The binder covers a mixed surface on its target, a DUF2442 domain-containing protein from Bacteroidota. The target's Phe45, Cys81, Phe82 and Pro83 offer nonpolar packing, while Ser53, Asn72 and the acidic Asp77 and Asp86 offer polar partners. The starting minibinder meets them with helix 2, helix 3 and the following loop.

Target sequence: MKFTETILDDEVKPVKVVKAELLSDFKIFLIFDDSHQQIVDFYDFLRFSKHESTRKFLNPALFQNFSIVNGNLNWNDYEMCFPIWDLYIGNIVK

Starting binder: SNKDELISLVKNLIKNAELHPKKMSYAFVQLASFVKTKKVSKNLEKLKKEAKKIIEKYASKEDTKKTIKKMIKDLEKLLKKLKKVKDEDLN

The predicted pose of the binder on its target:
Amino acid sequence: MKFTETILDDEVKPVKVVKAELLSDFKIFLIFDDSHQQIVDFYDFLRFSKHESTRKFLNPALFQNFSIVNGNLNWNDYEMCFPIWDLYIGNIVK
Amino acid sequence: SNKDELISLVKNLIKNAELHPKKMSYAFVQLASFVKTKKVSKNLEKLKKEAKKIIEKYASKEDTKKTIKKMIKDLEKLLKKLKKVKDEDLN
């Protein structure tokens, strides 16, 4: 049953970041593979972190060196990475 | 110790994923940072690598209830292994 096998193909369809553009020191514009767009401001997350290896990204030269790895935003081989859904909804500040 | 910190970070991510799944970024990022930057004893290196694999696996997954439950299950298995290292003689 071709149509039944297609319906049961994949229950989980993760979104992927396809574009990430720095807008300002700590704001990144994101486009996802479903065309969803989000602007995420990382400043409050960074400045309220108690962990030095996270706070170091308050240096704009370090923050700007993000990349897309496995369809998600990534800094320095997973030294800083966020669950992709938190980026999708734009809610990373507690 | 770095073992105690790793256990604490895994516990914290489990707790936040259960109670506040849309606010778990802080706990997730802290664990990711630890597994990238902190040295652990030889006995813990394999388990630290397992923690890194969990971070890599779930960083790019959609945040559904099903995926969150899977991540918690993987973290609980890791936590059990971590508690056995160098603590096996405690009552």

All structures and binding outcomes here come from computer prediction, with nothing measured in a laboratory. Each trial alters the running best, and its changes carry forward only if the modelled interface improves.

## Trial 1

What does Gln30Glu do in the binder's helix 2?

Result: The modelled interface improves, and this becomes the running best. Gln30 has no steady partner, whereas Glu30 packs against the target's His51 and hydrogen-bonds to it. A carboxylate is a good acceptor for a histidine ring, which probably explains the gain.

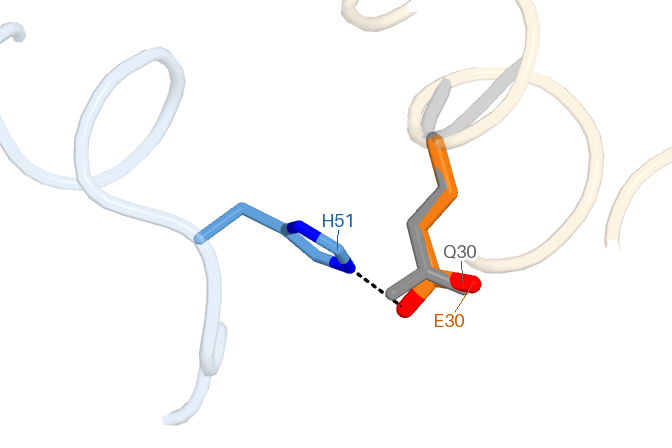
Gln30Glu beside the target's His51, with the old side chain gray, the new one orange and the target residue blue. The close-ups each come from a single predicted structure, whose polar contacts are dashed; the text follows the consensus of the predictions, so the two can differ.

## Trial 2

How does Ala32Met, also in helix 2, fare?

Result: Predicted affinity falls sharply. Ala32 only grazes the target's Tyr78, Glu79 and Cys81, and with methionine the binder cannot be placed reliably. The longer side chain may simply lack room.

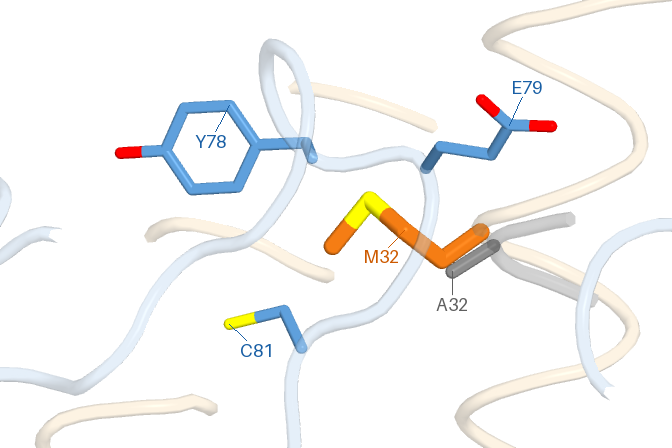
Ala32Met with the target's Tyr78, Glu79 and Cys81.

## Trial 3

What follows from Glu5Lys in helix 1 with Phe28Leu and Glu30Trp in helix 2?

Result: The modelled interface deteriorates greatly, leaving no dependable pose. Beforehand, Phe28 rests on the target's Cys81 and Pro83, Glu30 bonds to its His51, and the binder's Glu5 has no steady contact. The helix 2 changes are thus likelier causes, though neither is isolated.

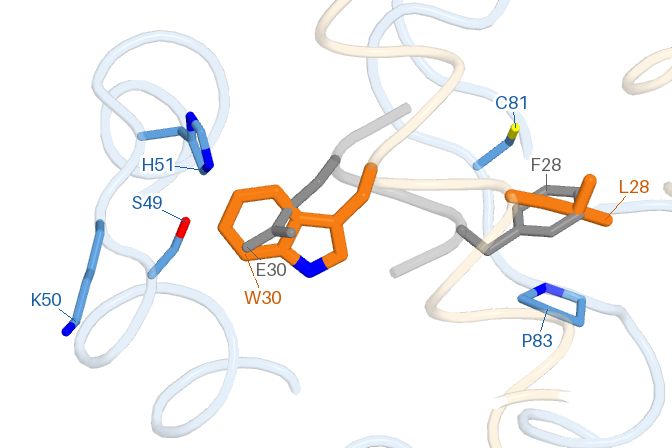
Phe28Leu and Glu30Trp, laid onto the earlier pose, near the target's His51, Cys81 and Pro83.

## Trial 4

What happens with Lys22Gly and Met24Gln in helix 2, plus Asp63Arg in the loop after helix 3?

Result: Predicted affinity rises sharply, and all three changes join the running best. Position 22 remains marginal, and position 24 still meets the target's Pro83. Arg63 gives up a hydrogen bond to the target's Trp85 but still packs there, and it bonds backbone to backbone with the target's Leu8. The change also removes a negative charge beside the target's Asp86, plausibly easing repulsion.

Elsewhere, the binder's Pro21 gains the target's Ile89, while Glu62 gains packing on the target's Lys13 and a hydrogen bond to its Val15 backbone. No single change can take the credit.

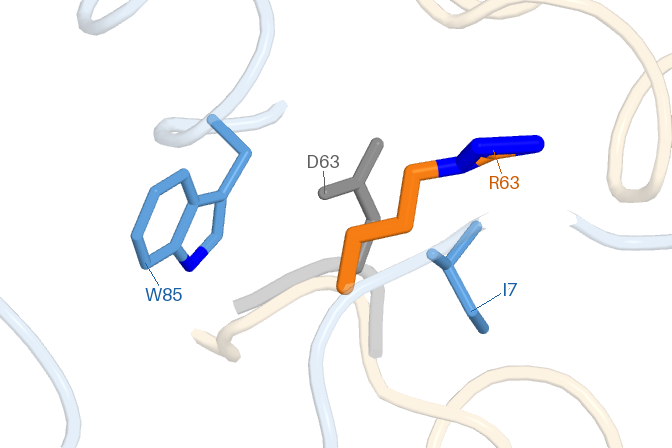
Asp63Arg with the target's Ile7 and Trp85.

## Trial 5

How do the loop changes Glu18Lys, Ser60Arg and Lys61Leu compare with the running best?

Result: The modelled interface deteriorates markedly. Lys18 has no steady partner, and Leu61 reaches the target's Val12. Arg60 keeps the bond to the target's Asn70 backbone but sits near its Lys16, where the positive charges may repel. The pose shifts, and helix 2 loses packing on the target's Ile89 and Ile92.

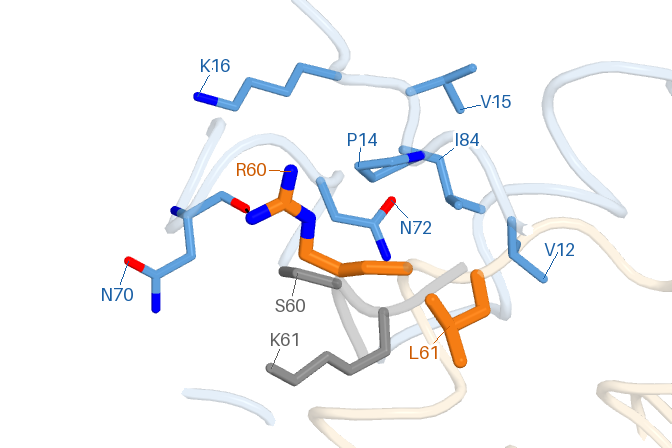
Ser60Arg and Lys61Leu near the target's Val12, Lys16 and Asn70.

## Trial 6

What comes of Tyr26Asn in helix 2, Ile55Gln in helix 3 and Lys61Arg in the loop?

Result: Predicted affinity falls steeply, and no trustworthy pose emerges. Tyr26 lies against the target's Phe45, Phe48, Val93 and Lys94, a spread that asparagine is probably too small to cover. Ile55 and Lys61 make only glancing contact, but their replacements may contribute.

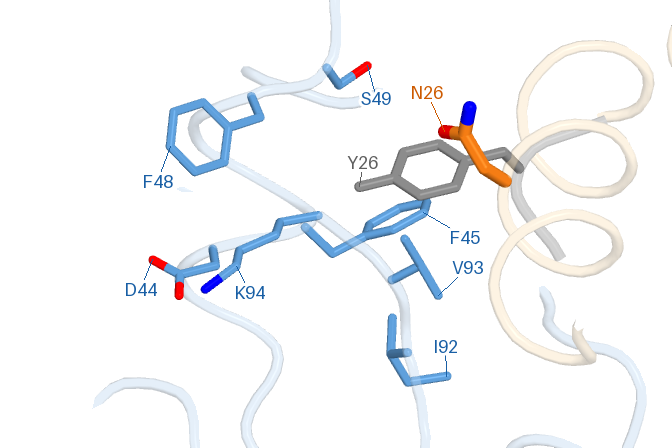
Tyr26Asn among the target's Phe45, Phe48, Val93 and Lys94.

## Trial 7

What is the effect of Glu5Gln in the binder's helix 1?

Result: Predicted affinity is essentially unchanged, so the running best stays. The glutamate merely brushes the target's His51, and glutamine has no steady contact, as suits a peripheral site. The binder's Glu62 loses its bond to the target's Val15 at no evident cost.

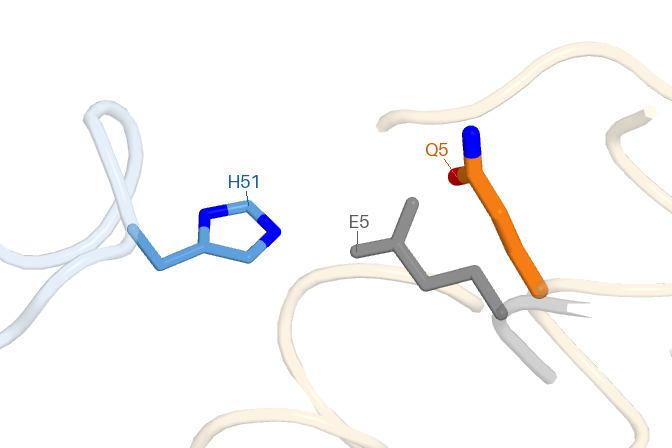
Glu5Gln near the target's His51.

## Trial 8

How does helix 2 respond to Val29Phe?

Result: The modelled interface deteriorates severely. Val29 nestles against the target's Phe45 and Phe82, whereas the variant has no reliable placement. Both side chains are nonpolar, so the ring's bulk is the likely problem.

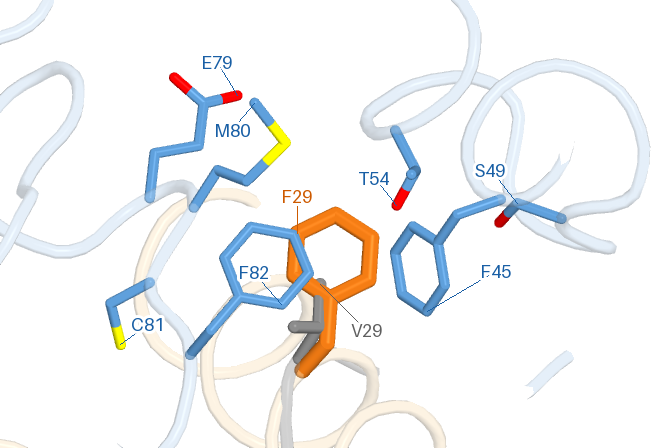
Val29Phe with the target's Phe45, Met80 and Phe82.

## Trial 9

What about Lys61Glu in the loop with Lys65Tyr and Ile68Ser in helix 4?

Result: Predicted affinity falls a long way. Lys65 and Ile68 both lean on the target's Ile7, and the Lys65 backbone bonds to its Asp10. Neither replacement holds a steady contact, while position 61 stays marginal. Loosening helix 4 may explain the drop, along with a lost salt bridge from the binder's Lys52 to the target's Asp77.

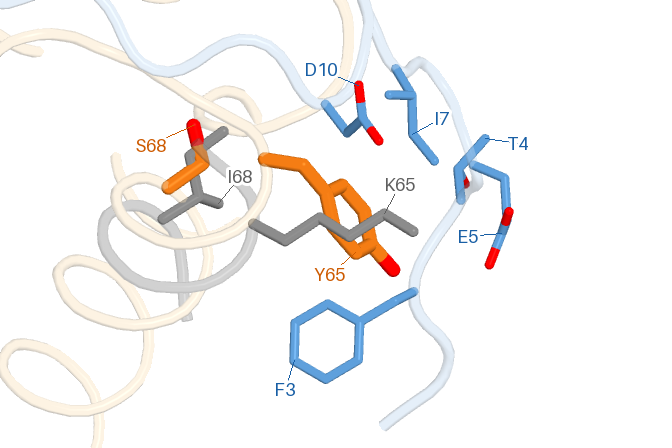
Lys65Tyr and Ile68Ser near the target's Ile7 and Asp10.

## Trial 10

What do Glu30His, Lys52Met and Lys66Leu do in helices 2, 3 and 4?

Result: The modelled interface deteriorates. His30 stays against the target's His51 and bonds to its Ser49. However, Met52 trades the salt bridge with the target's Asp77 for packing on Tyr78, and Leu66 loses a backbone bond to the target's Asp10. The losses appear to outweigh the gains.

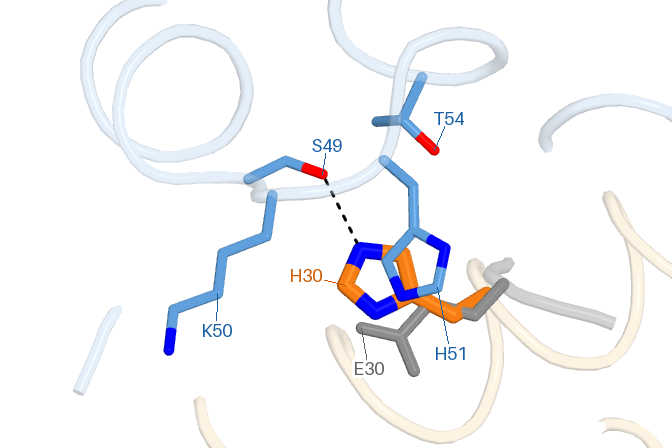
Glu30His beside the target's Ser49 and His51.

## Trial 11

How do Gly22Lys in helix 2, Ala59Ser in helix 3 and Glu62Arg in the loop fare together?

Result: Predicted affinity falls heavily. Position 22 remains marginal, and Ser59 preserves the backbone bonds to the target's Asn72 and Ile84. Arg62 retains the target's Val12 and Trp85 but loses Lys13, Pro14 and Val15. Reversing the charge near that lysine is a plausible cause.

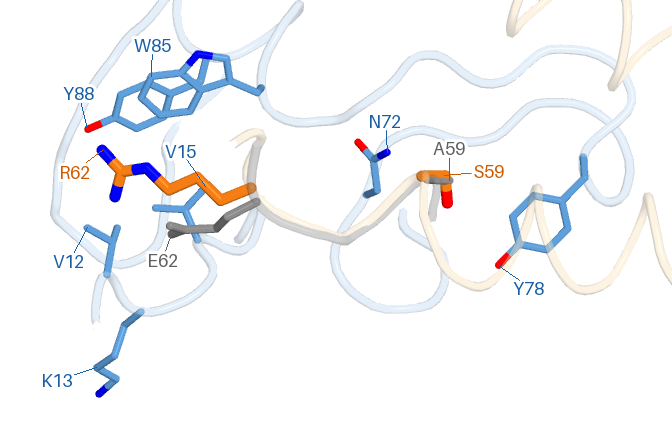
Glu62Arg and Ala59Ser with the target's Val12, Lys13, Asn72 and Trp85.

## Trial 12

What if Val29Met in helix 2 accompanies Glu18Arg and Glu62Asn in the loops?

Result: The modelled interface deteriorates sharply. Met29 leaves the target's Phe45 and Phe82 for Thr54, Met80 and Cys81. Asn62 exchanges glutamate's contacts for the target's Leu8 and Val12 backbone, and Arg18 finds no steady partner. The binder's Tyr26 also loses its bond to the target's Phe45, suggesting that both helix 2 and the loop are disturbed.

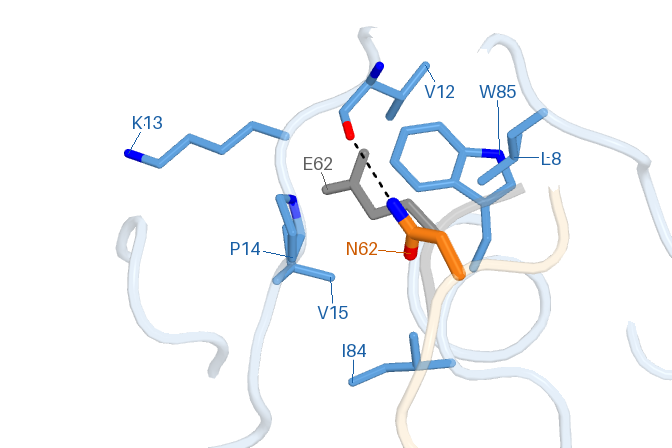
Glu62Asn near the target's Leu8, Val12 and Lys13.

## Trial 13

What results from Lys23Tyr in helix 2 with Lys61Trp and Glu62Asp in the loop?

Result: Predicted affinity falls. Tyr23 gains packing on the target's Lys94, and Trp61 stays marginal. Asp62 keeps the negative charge yet only skims the target's Val12, Lys13 and Pro14, which suggests that glutamate's extra reach matters.

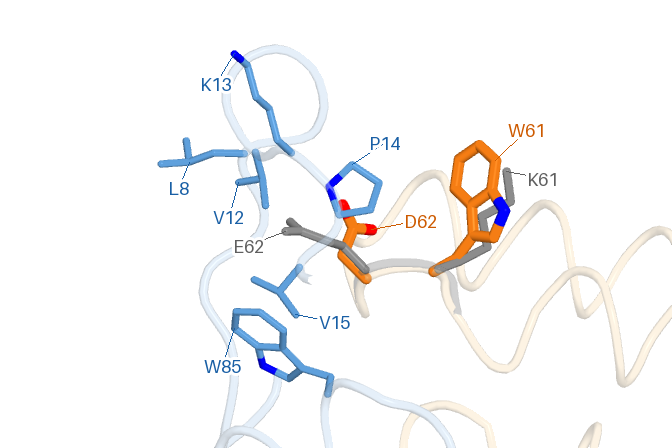
Glu62Asp and Lys61Trp with the target's Val12, Lys13, Pro14 and Trp85.

## Trial 14

What does Lys36Pro do in helix 2?

Result: The modelled interface deteriorates greatly. Lys36 forms a salt bridge with the target's Asp77 and lies against its Glu79, and proline does neither. Proline also lacks a backbone hydrogen-bond donor and may distort the helix, consistent with packing lost at the binder's Pro21, Gln24 and Phe28.

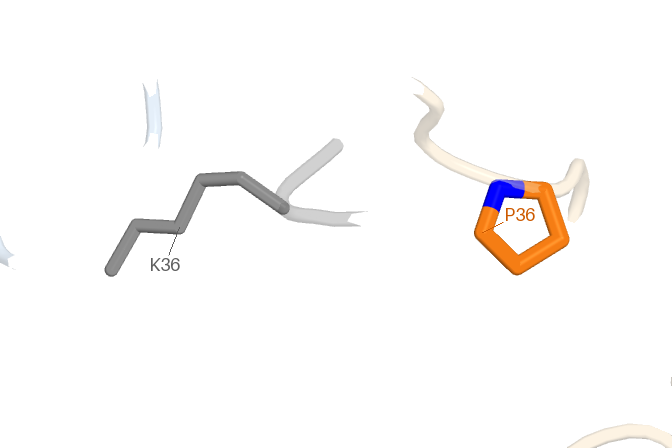
Lys36Pro, with the old binder laid onto the new pose and no target residue close enough to draw.

## Trial 15

How do Glu30Asp in helix 2 and the loop changes Glu18Gln and Ser60Val work out?

Result: Predicted affinity falls. Asp30 packs against and bonds to the target's His51, while Gln18 has no steady contact. Valine lacks serine's hydroxyl and loses the bond to the target's Asn70 backbone. That loss may contribute, as may reduced packing at the binder's Pro21, Gln24 and Phe28.

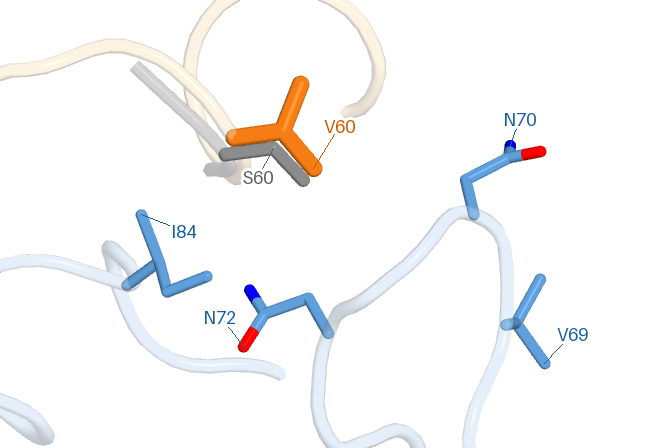
Ser60Val beside the target's Asn70, Asn72 and Ile84.

## Trial 16

What happens when Pro21Tyr and Phe28Met in helix 2 join Glu62Trp in the loop?

Result: The modelled interface deteriorates. Tyr21 adds contact with the target's Trp85, but Met28 loses its Cys81. Trp62 holds only the target's Trp85 and lets go of the stretch from Val12 to Val15. The added packing apparently cannot compensate.

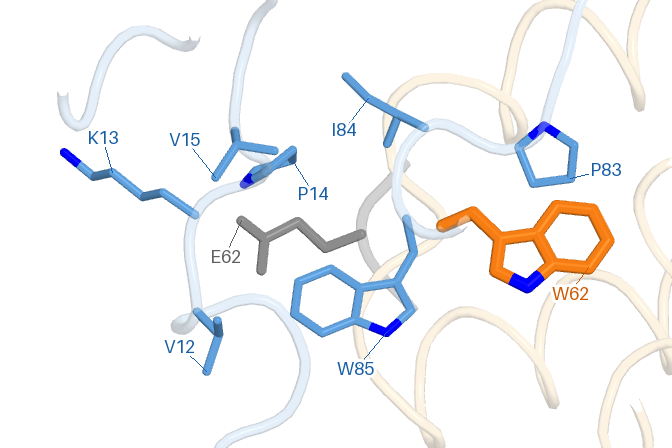
Glu62Trp with the target's Val12, Lys13, Val15 and Trp85.

## Trial 17

What follows from Leu9Tyr, Gln24Met and Ile55Val in helices 1, 2 and 3?

Result: Predicted affinity falls. Tyr9 gains a hydrogen bond to the target's His51, Met24 still meets its Pro83, and position 55 remains marginal. The binder's Pro21 moves from the target's Ile89 to Ile7. These contacts do not clearly explain the decline.

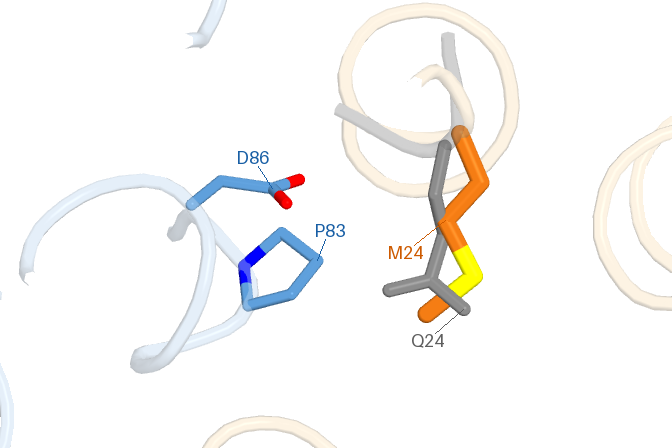
Gln24Met near the target's Pro83 and Asp86.

## Trial 18

What about Tyr26His and Ser33Asn in helix 2 with Glu62Tyr in the loop?

Result: The modelled interface deteriorates substantially. Asn33 keeps the bond to the target's Ser53, and Tyr62 packs broadly but forms no bond to its Val15. His26 retains only packing on the target's Phe45, so losing tyrosine's wider coverage and hydrogen bond probably contributes.

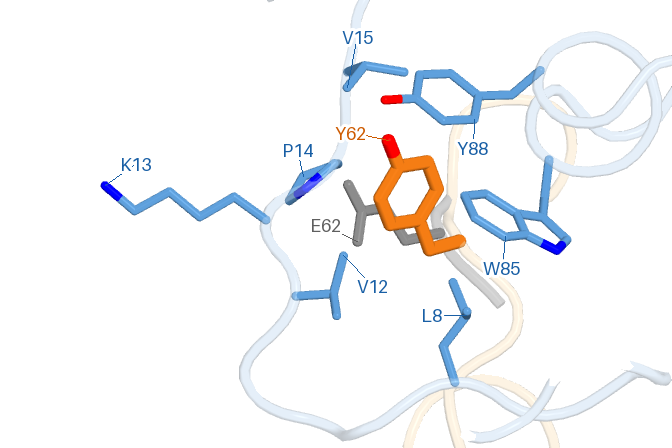
Glu62Tyr among the target's Leu8, Lys13, Val15 and Trp85.

## Trial 19

How do Gly22Arg and Tyr26Ala in helix 2 fare with Arg63Trp in the loop?

Result: Predicted affinity falls. Arg22 has no steady partner, and Ala26 reaches only the target's Lys94. Trp63 moves from the target's Trp85 to Pro83 and loses the backbone bond to its Leu8. The losses at positions 26 and 63 could both matter.

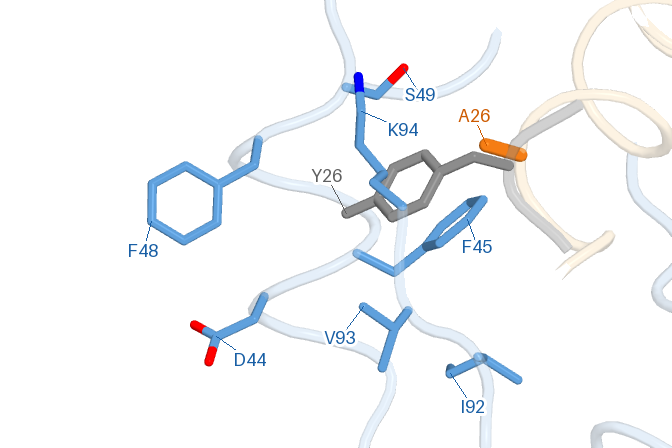
Tyr26Ala with the target's Phe45, Phe48, Val93 and Lys94.

## The overall best

The best design comes from trial 4 and carries Lys22Gly, Met24Gln, Gln30Glu and Asp63Arg. Its interface is modelled with confidence, and its predicted affinity is far above that of the start.

Final binder: SNKDELISLVKNLIKNAELHPGKQSYAFVELASFVKTKKVSKNLEKLKKEAKKIIEKYASKERTKKTIKKMIKDLEKLLKKLKKVKDEDLN

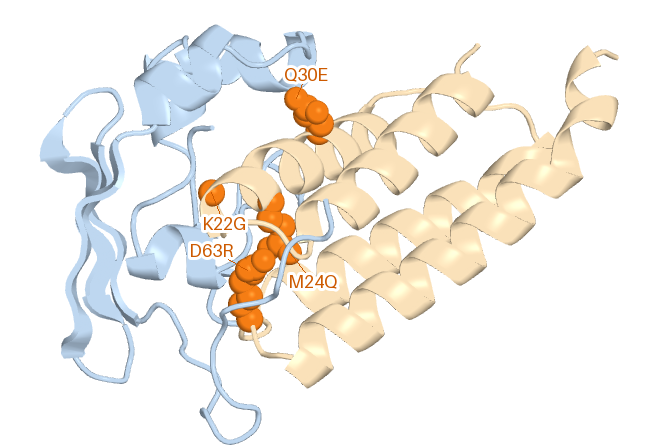
The whole final complex, with the target pale blue, the binder pale orange and the side chains that differ from the start as orange spheres.

## What this target wants

In the binder's helix 2, the predictions favor aromatic Tyr26 and Phe28 beside compact Val29 and small Ala32, covering the target's nonpolar patch. Polar contacts complete that face: Glu30 meets the target's His51, while Lys36 and helix 3's Lys52 pair with its Asp77.

In the binder's loop, they favor Ser60 for its hydrogen bond, Glu62 for its reach toward the target's Lys13 and Val15, and arginine over aspartate at position 63. Helix 4's Lys65 and Ile68 supply aliphatic packing on the target's Ile7. These preferences, like those at positions 26, 28 and 52, are inferred from combined changes.

The clearest things to avoid, each tested alone, are phenylalanine at binder position 29, methionine at 32 and proline at 36. More broadly, the predictions favor preserving the existing salt bridges and backbone hydrogen bonds over trading them for extra packing.